The target is a toxin of the RelE/ParE family, from a type II toxin-antitoxin system in Atopobiaceae.

Target sequence: MTALNRENTSRELMHSLALSTRGWQPMAKMLYALTFLEDAETIYSPRVRKHLESVLSMLETFPESGTLVSSEYLKSRYGGEVRRCDVAPFYIVYTYERSTDTVRIRGLVPQRSTH

Starting design, a 94-residue helical minibinder: MNPSLKERVEAALKRADIMEEILDSIAKEVPSSKIEEIRKEFKKYVRNMKFLVSHGFSEEGLKQIVETQDRYINNFVERTLEVLEEEEEKKKKK

A model of the two together, with the target as the first chain:
Amino acid sequence: MTALNRENTSRELMHSLALSTRGWQPMAKMLYALTFLEDAETIYSPRVRKHLESVLSMLETFPESGTLVSSEYLKSRYGGEVRRCDVAPFYIVYTYERSTDTVRIRGLVPQRSTH
Amino acid sequence: MNPSLKERVEAALKRADIMEEILDSIAKEVPSSKIEEIRKEFKKYVRNMKFLVSHGFSEEGLKQIVETQDRYINNFVERTLEVLEEEEEKKKKK
């Protein structure tokens, strides 16, 4: 194989990968509630902090990957689909607005309710 | 995991690996800071996909990988082709 056509072959291979649906899927806009940021700063475990960072990065790419929450209280409070992601010993509560491609991180909640 | 969903996720992972190899090859052939930016962003997309698969949050997350991959790949392809066209035009102006 000569180098003469490598750039053209790469372009042809690129087109073959994009055969299904024409469109654009940018990464989502991430917004954070102030109380979430304050709570997250109190996490001292480097392992939990790294896991949280990974989940937030993943949500930027796959904003609908969190589990739908069945709580009618939360749905009423936030006016839509409320989702959660596990970050033991917590979970993140968030909402996603498809029309603006925006993830709003609403809270950081202990997985067990205790006083 | 649903067997059909598992097969579709595995296909999505393979397609992403192929795209990453193509971007690596392009980066070697066409030195450009814009190509490097696209390559880094695609590697982040792949990393996040693999994180979701390995941690298995839910079938909903796996479905999103499958349902959105075409749009992500199309975006990265269009951006890459645009940069390649720009670099070719720079060569013609010399």
């Amino acid at each position: 194989m000569t180098a003469l056509n490598r750039e053209n072959t790469s372009r042809e291979l690129m087109h073959s990968l994009a055969l299904s649906t024409r469109g654009w899927q940018p990464m989502a806009k991430m917004l954070y509630a102030l109380t979430f940021l304050e709570d997250a700063e109190t996490i001292y475990s480097p392992r939990v902090r790294k896991h949280l960072e990974s989940v937030l990065s993943m949500l930027e790419t796959f904003p609908e990957s969190g589990t739908l929450v069945s709580s009618e209280y939360l749905k009423s409070r936030y006016g839509g689909e409320v989702r959660r992601c596990d970050v033991a010993p917590f979970y993140i509560v968030y909402t996603y607005e498809r029309s603006t491609d925006t993830v709003r991180i609403r809270g950081l909640v202990p997985q067990r309710s205790t006083h | 995991m649903n067997p059909s969903l598992k097969e579709r996720v595995e296909a999505a992972l393979k397609r992403a690996d192929i795209m990453e190899e193509i971007l690596d090859s392009i980066a070697k052939e066409v030195p450009s800071s814009k190509i490097e930016e696209i390559r880094k962003e695609f590697k982040k997309y792949v990393r996040n996909m693999k994180f979701l698969v390995s941690h298995g949050f839910s079938e909903e997350g796996l479905k999103q990988i499958v349902e959105t991959q075409d749009r992500y790949i199309n975006n990265f392809v269009e951006r890459t082709l645009e940069v390649l066209e720009e670099e070719e035009e720079k060569k013609k102006k010399k």

The site includes a target helix bearing Met14 and Leu17, a loop around Trp24, and another helix running through Met58 and Thr61 into a loop at Phe62. All structures here are models, and every effect on binding is computed rather than measured. Each round alters the incumbent, the best design so far. Changes are always to the binder, and the toxin's residues are marked as the target's.

Round 1 makes Asn48→Trp + Glu85→Gln. Asn48, in the binder's second helix, hydrogen-bonds to target Ser57 and Thr61 and lies against Met58 and Phe62; Glu85, in the third, only grazes target Arg11. The pair is predicted to impair binding severely, and no reliable pose emerges. A bulky indole probably cannot replace a small, enclosed amide, though the two changes are not separated.

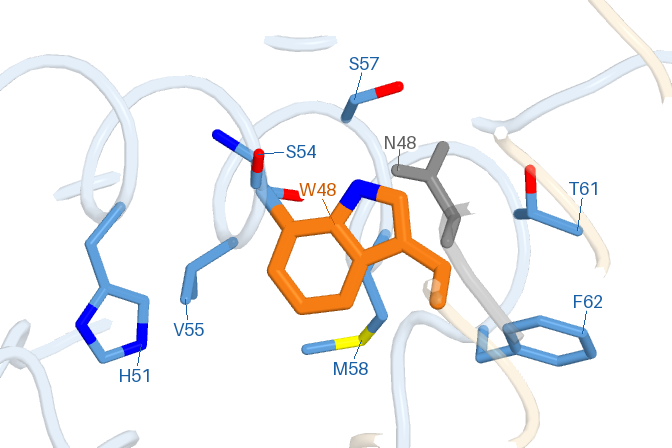
Asn48→Trp near target Ser57, Met58, Thr61 and Phe62, with the old side chain gray, the new one orange and target residues blue. In every panel, a dashed line is a polar contact in that particular model; some don't hold up in repeat predictions, and the text doesn't count them.

Round 2 tries Glu78→Gln, at a third-helix position with no lasting target contact. The prediction is essentially unchanged, and the starting design stays. The glutamine rests on target Trp24, but neither this contact nor removing the charge brings an evident benefit.

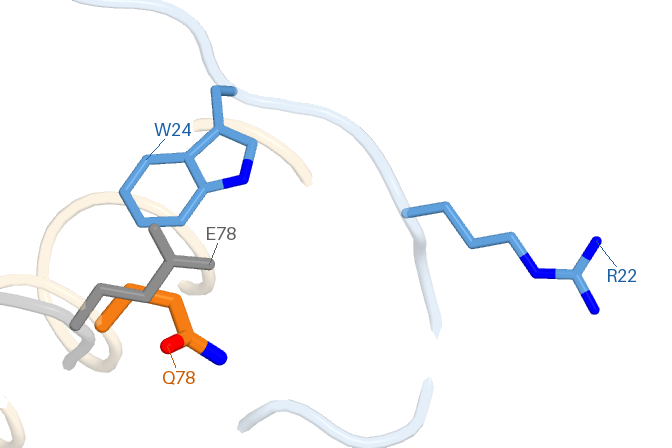
Glu78→Gln beside target Arg22 and Trp24.

In round 3, Val77→Ala trims a third-helix side chain that sits against target Met14 and Ala18. The modelled interface improves, making this the incumbent. Alanine has no persistent contact here, while binder Gln64 gains a hydrogen bond to target Glu64. A smaller residue that favors helices may let the binder settle better, although the contacts alone do not establish this.

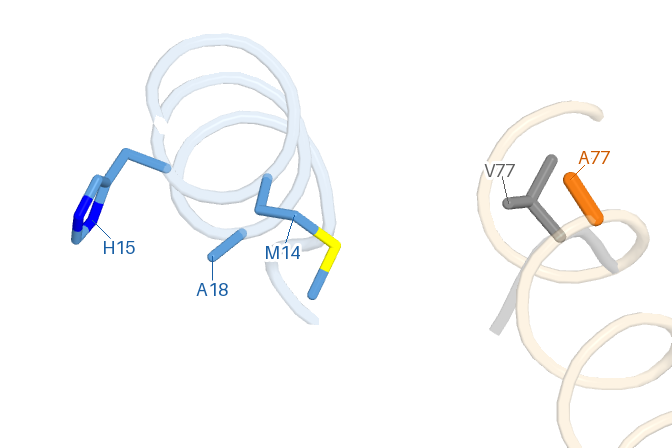
Val77→Ala with target Met14, His15 and Ala18.

Round 4 combines Tyr45→Ala + His55→Phe. Tyr45, in the second helix, covers target Thr61 and Phe62, and the loop residue His55 brushes target His51. The variant falls far behind in the prediction, with no dependable placement on the target. Losing the tyrosine ring plausibly leaves a gap in the interface, but the new phenylalanine could also contribute.

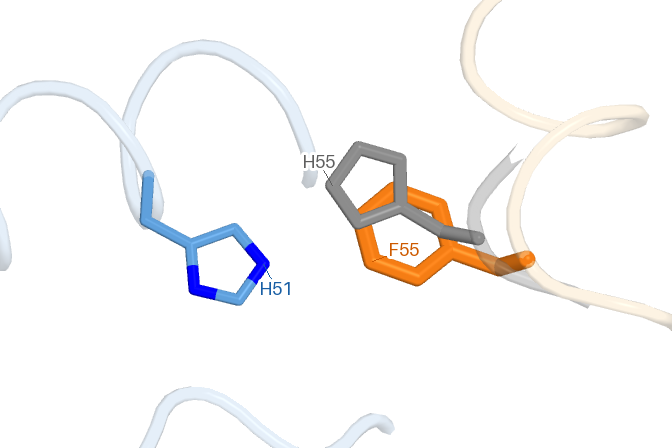
His55→Phe near target His51, with the variant superimposed on the earlier design's pose.

Round 5 pairs Tyr45→Phe + Gln64→His. Tyr45 meets target Thr61 and Phe62, while Gln64, in the third helix, touches target Phe62 and hydrogen-bonds to Glu64, including its backbone. This is predicted to be highly damaging, and the pose is again uncertain. A rigid imidazole may not reproduce glutamine's reach, and the missing tyrosine hydroxyl may add to the cost.

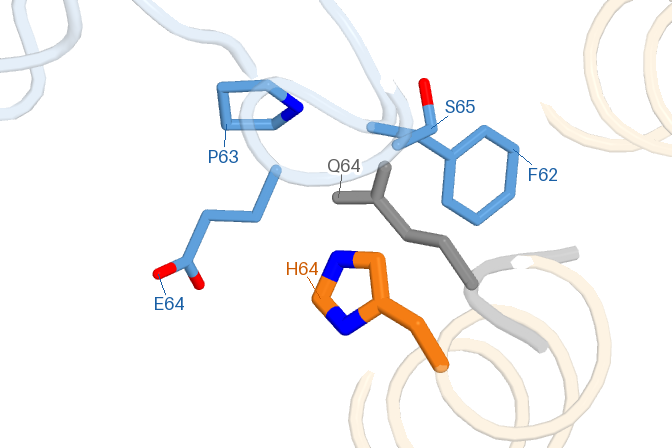
Gln64→His beside the target loop from Phe62 to Ser65.

Round 6 introduces Ser58→Leu + Tyr72→Ile. Ser58, in a binder loop, hydrogen-bonds to the backbone of target Ser65. Tyr72, in the third helix, lies against target Trp24, Met27 and Thr61 and bonds to the Thr61 backbone. The design scores far below the incumbent. Leucine just skims target Thr67, isoleucine makes no stable contact, and binder Glu60 loses its salt bridge to target Arg83. Both new side chains lack a hydroxyl, so lost backbone bonds and lost aromatic packing are likely causes.

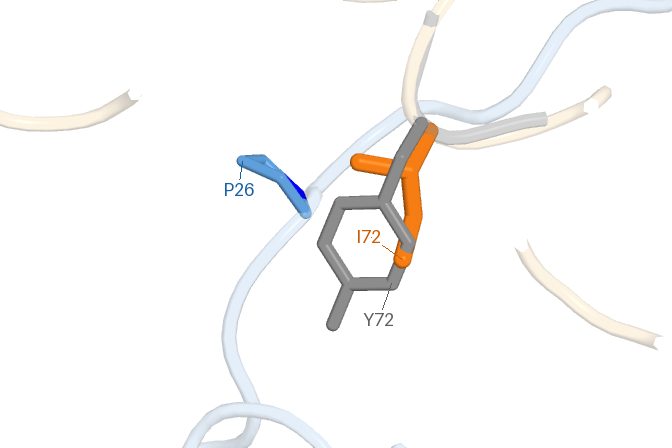
Tyr72→Ile near target Pro26, with the old binder superimposed on the new pose.

Round 7 tests Phe51→Val + Phe57→Tyr. Phe51, in the second helix, spans target His51, Ser54, Val55 and Met58; the loop residue Phe57 contacts target Met58 and Cys85. The modelled interface deteriorates. Valine reaches only Met58, while tyrosine keeps the old contacts and adds hydrogen bonds to target Thr67 and Asp86. Those additions apparently cannot repay the loss of a broad ring on the target helix, though neither change is tested alone.

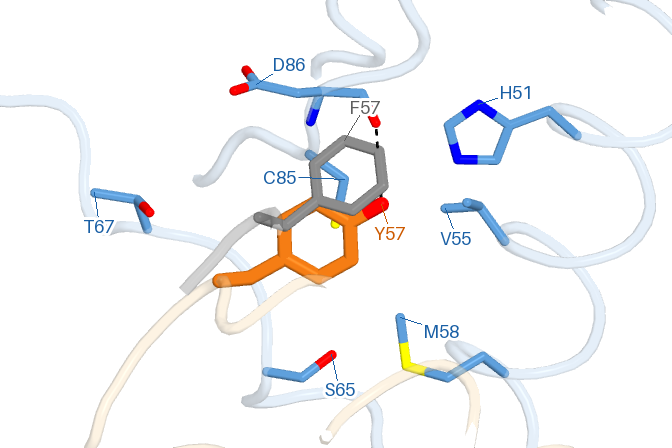
Phe57→Tyr among target Met58, Thr67, Cys85 and Asp86.

Round 8 makes Glu78→Ala, where the glutamate in the current incumbent hydrogen-bonds to target Thr21. The change is predicted to be tolerated, without gain, and is not kept. Alanine gives up that bond and scarcely reaches target Ala18. Together with the glutamine result, this suggests that position 78 contributes little.

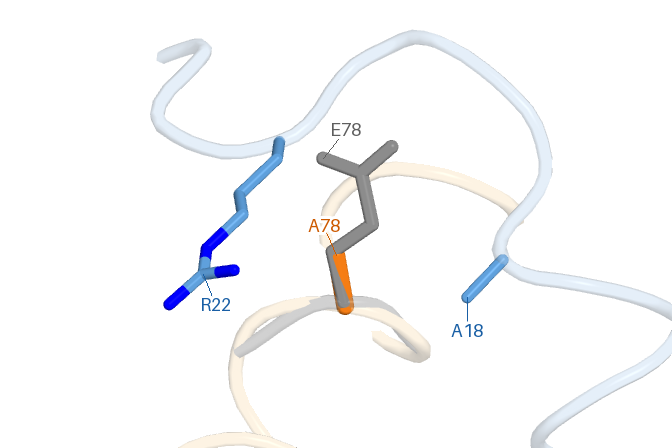
Glu78→Ala near target Ala18 and Arg22, with the old binder superimposed on the new pose.

In round 9, Glu60→Trp replaces the third-helix residue that forms a salt bridge with target Arg83. It scores level with the incumbent, which remains. Tryptophan lies against target Ser65 and Leu68, while binder Ser58 loses its bond to the Ser65 backbone and binder Gln64 gains one. New packing may roughly offset the lost charge pair.

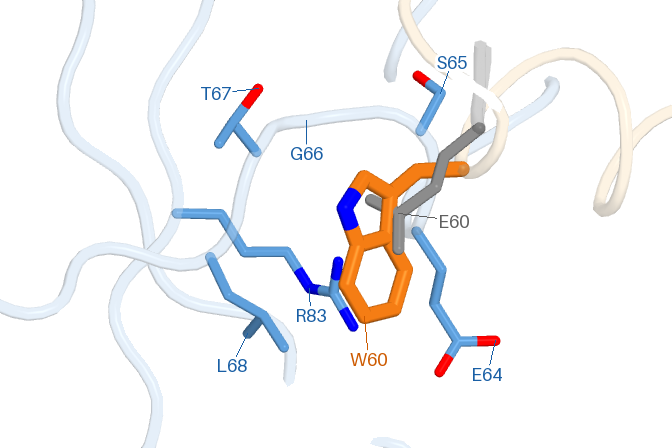
Glu60→Trp with target Ser65, Leu68 and Arg83.

Round 10 brings Arg71→Lys + Asn75→Tyr, at third-helix positions that both touch target Trp24. The pair is predicted to improve binding and joins Ala77 in the incumbent. Lysine keeps the Trp24 contact, and tyrosine extends across both Trp24 and target Pro26. An aromatic ring suits tryptophan and proline surfaces, which offers a likely explanation, but lysine's share is unknown.

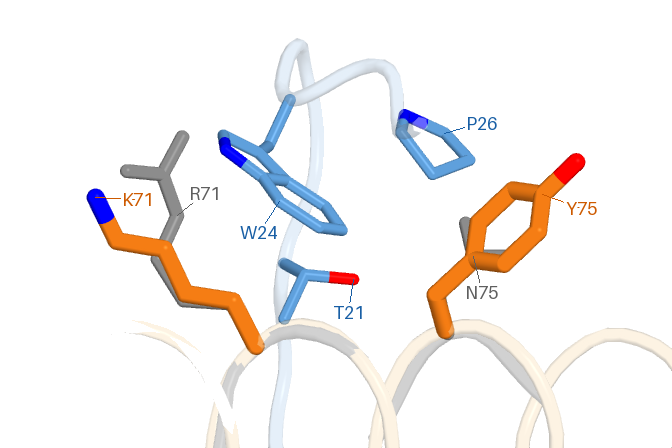
Arg71→Lys + Asn75→Tyr near target Trp24 and Pro26, with the old binder superimposed on the new pose.

Round 11 takes Tyr45→Phe alone, removing the hydroxyl from the ring that covers target Thr61 and Phe62. It comes out behind in the prediction. Phenylalanine retains both contacts, so these do not explain the decline; binder Gln64 loses a bond to target Glu64, but that also happens in neutral rounds. The milder penalty here suggests that Gln64→His added to the damage in round 5.

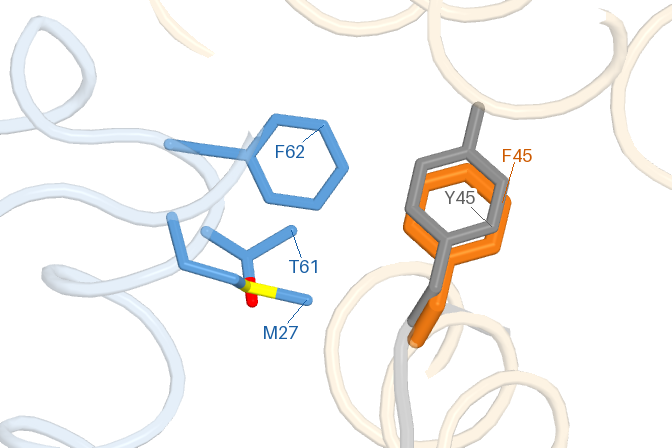
Tyr45→Phe with target Met27, Thr61 and Phe62.

Round 12 applies Met19→Ile + Asn74→Lys. Met19, in the first helix, rests on target Met14 and Leu17. Asn74, in the third, touches target Ala18 and hydrogen-bonds to Thr21 and the Leu19 backbone. The combination is predicted to impair binding and is dropped. Isoleucine has no consistent contact, and lysine only brushes target Arg22 and Gly23. Weakening both positions at once may be the cost.

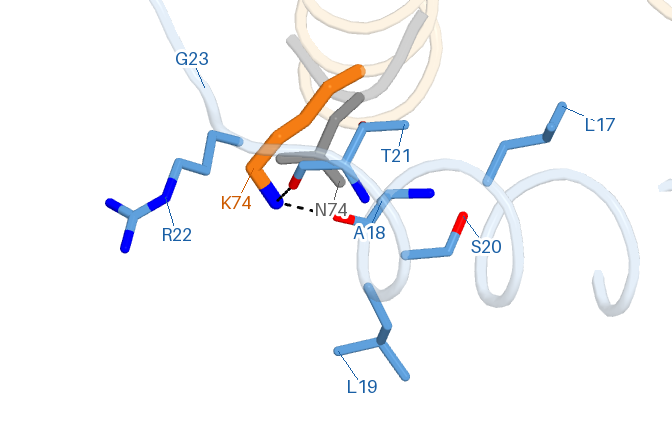
Asn74→Lys along the target segment from Leu17 to Gly23.

Round 13 makes Arg15→His + Lys71→Leu. Arg15, in the first helix, has no regular target contact in the incumbent, and Lys71 leans on target Trp24. The prediction hardly moves, so neither is adopted. Histidine likewise stays clear, and leucine still meets Trp24, suggesting that position 71 supplies a carbon surface and needs no charge.

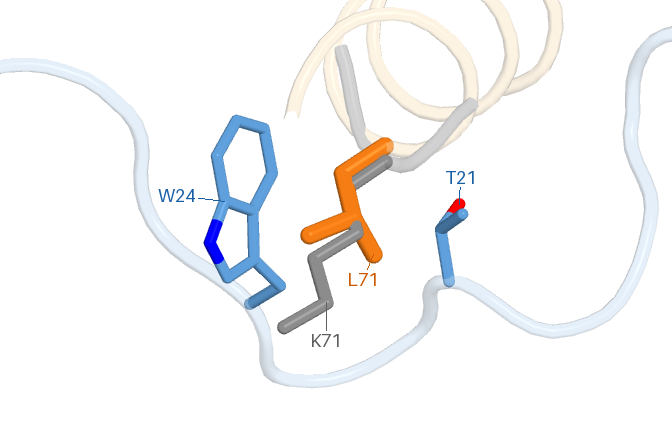
Lys71→Leu beside target Thr21 and Trp24.

Round 14 tries Leu52→Val + Asn74→Arg. Leu52, in the second helix, contacts target Met58, Phe62 and Ser65, and Asn74 bonds to target Leu19 and Thr21. The pair is predicted to be tolerated but does not displace the incumbent. Valine keeps Met58 and Phe62, and arginine lies against Thr21 without the old hydrogen bonds. Those bonds therefore seem dispensable, and their loss alone is unlikely to explain round 12.

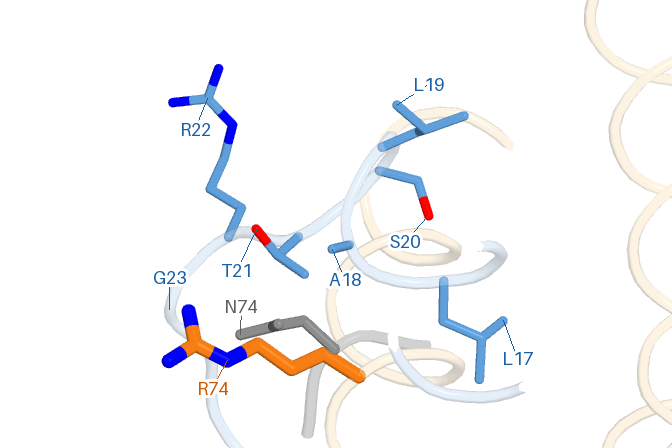
Asn74→Arg along the target segment from Leu17 to Gly23.

In round 15, Ile26→Asp puts a charge in the first helix, where isoleucine touches target Ser10. The modelled interface is about as good as before, and the incumbent stands. Aspartate makes only glancing contact with target Arg11 and Met14, forming no salt bridge. This edge of the site appears permissive.

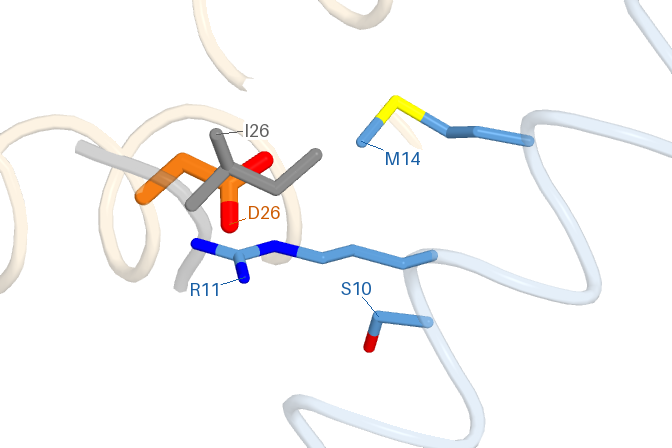
Ile26→Asp near target Ser10, Arg11 and Met14.

Round 16 combines Met19→Val + Lys94→Gln. Met19 lies on target Met14 and Leu17, while the terminal Lys94 has no sustained contact. The variant scores on a par with the incumbent and is set aside. Valine retains Leu17, and glutamine remains unengaged. Methionine's length thus seems unnecessary, and why the isoleucine variant fared worse is unresolved.

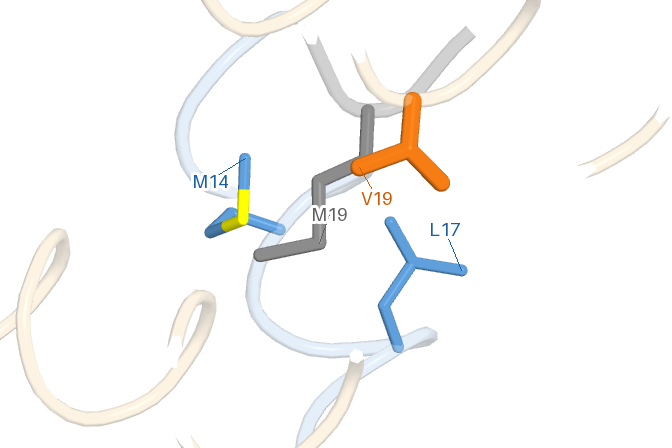
Met19→Val with target Met14 and Leu17.

Round 17 tests Ser58→His + Leu81→Trp. Ser58 hydrogen-bonds to the backbone of target Ser65, and Leu81, in the third helix, sits on target Met14 and His15. The changes are predicted to be damaging. Histidine bonds to target Thr67 instead of Ser65, and tryptophan contacts target Arg11 and His15 but leaves Met14. Either larger side chain may fit poorly where a smaller one sat close to the target.

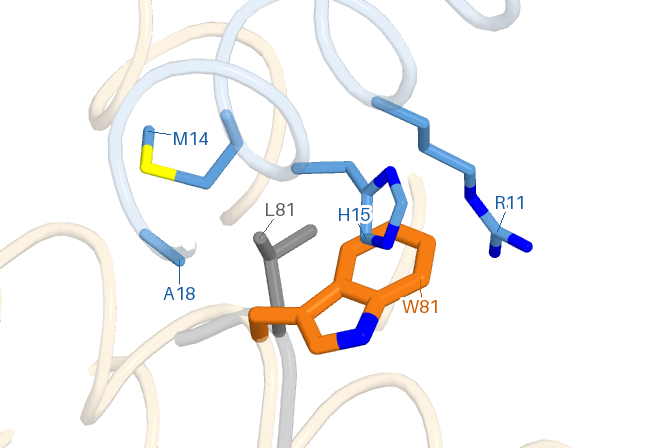
Leu81→Trp among target Arg11, Met14, His15 and Ala18.

Round 18 makes Leu81→Val + Leu84→Met. Leu81 contacts target Met14 and His15, while Leu84, a turn further along, only skims target Arg11. The pair is predicted to be advantageous and is kept. Valine holds both contacts and adds target Ala18, methionine lies along Arg11, and binder Glu29 gains a salt bridge to that arginine. A compact residue beside a longer, flexible one may seat the helix more closely, though their contributions are not separated.

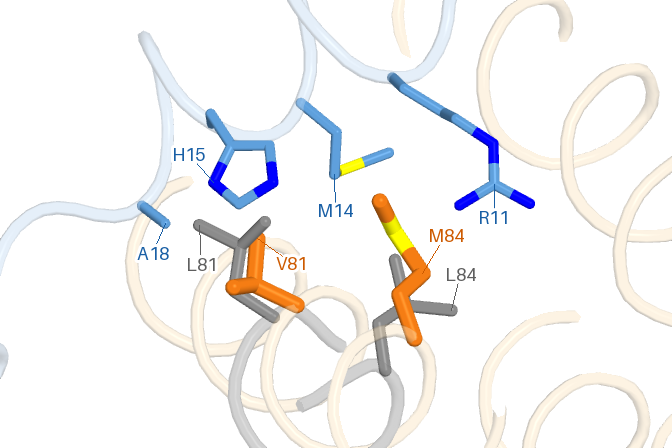
Leu81→Val + Leu84→Met with target Arg11, Met14, His15 and Ala18.

The best design overall carries Arg71→Lys + Asn75→Tyr + Val77→Ala + Leu81→Val + Leu84→Met, all in the third helix. It comes out far ahead of the start in the prediction, with a confidently modelled interface in which Ala77 now touches target Met14, Leu17 and Ala18.

Final sequence: MNPSLKERVEAALKRADIMEEILDSIAKEVPSSKIEEIRKEFKKYVRNMKFLVSHGFSEEGLKQIVETQDKYINYFAERTVEVMEEEEEKKKKK

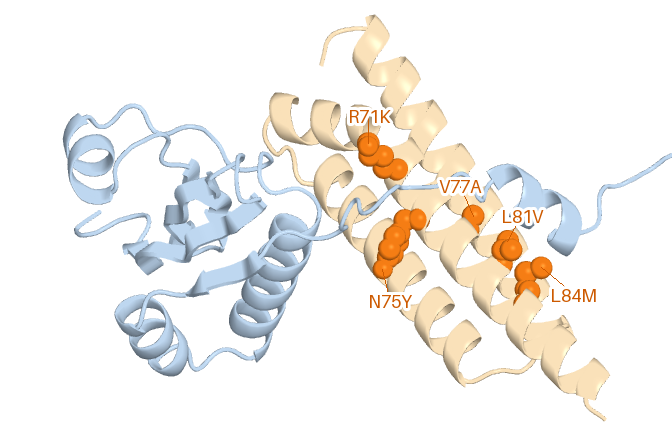
The whole final complex, with the target pale blue, the binder pale orange and side chains that differ from the start as orange spheres.

Around target Met58, Thr61 and Phe62, the predictions favor keeping the binder's aromatic Tyr45, Phe51 and Tyr72, with the amides Asn48 and Gln64 and the small Ser58 supplying hydrogen bonds to the target backbone. Only the preference for tyrosine over phenylalanine at 45 is isolated; the rest is inferred from paired changes. At target Trp24 and Pro26, they favor an aromatic residue at binder position 75 and accept varied side chains at 71. Against target Met14, His15 and Ala18, they favor small nonpolar residues at 77 and 81, with a flexible methionine at 84 reaching target Arg11. Binder positions 26, 60 and 78 appear more forgiving. The predictions argue against adding bulk at 48, 58 or 81, replacing Gln64 with histidine, or exchanging the rings at 45, 51 and 72 for smaller aliphatic side chains.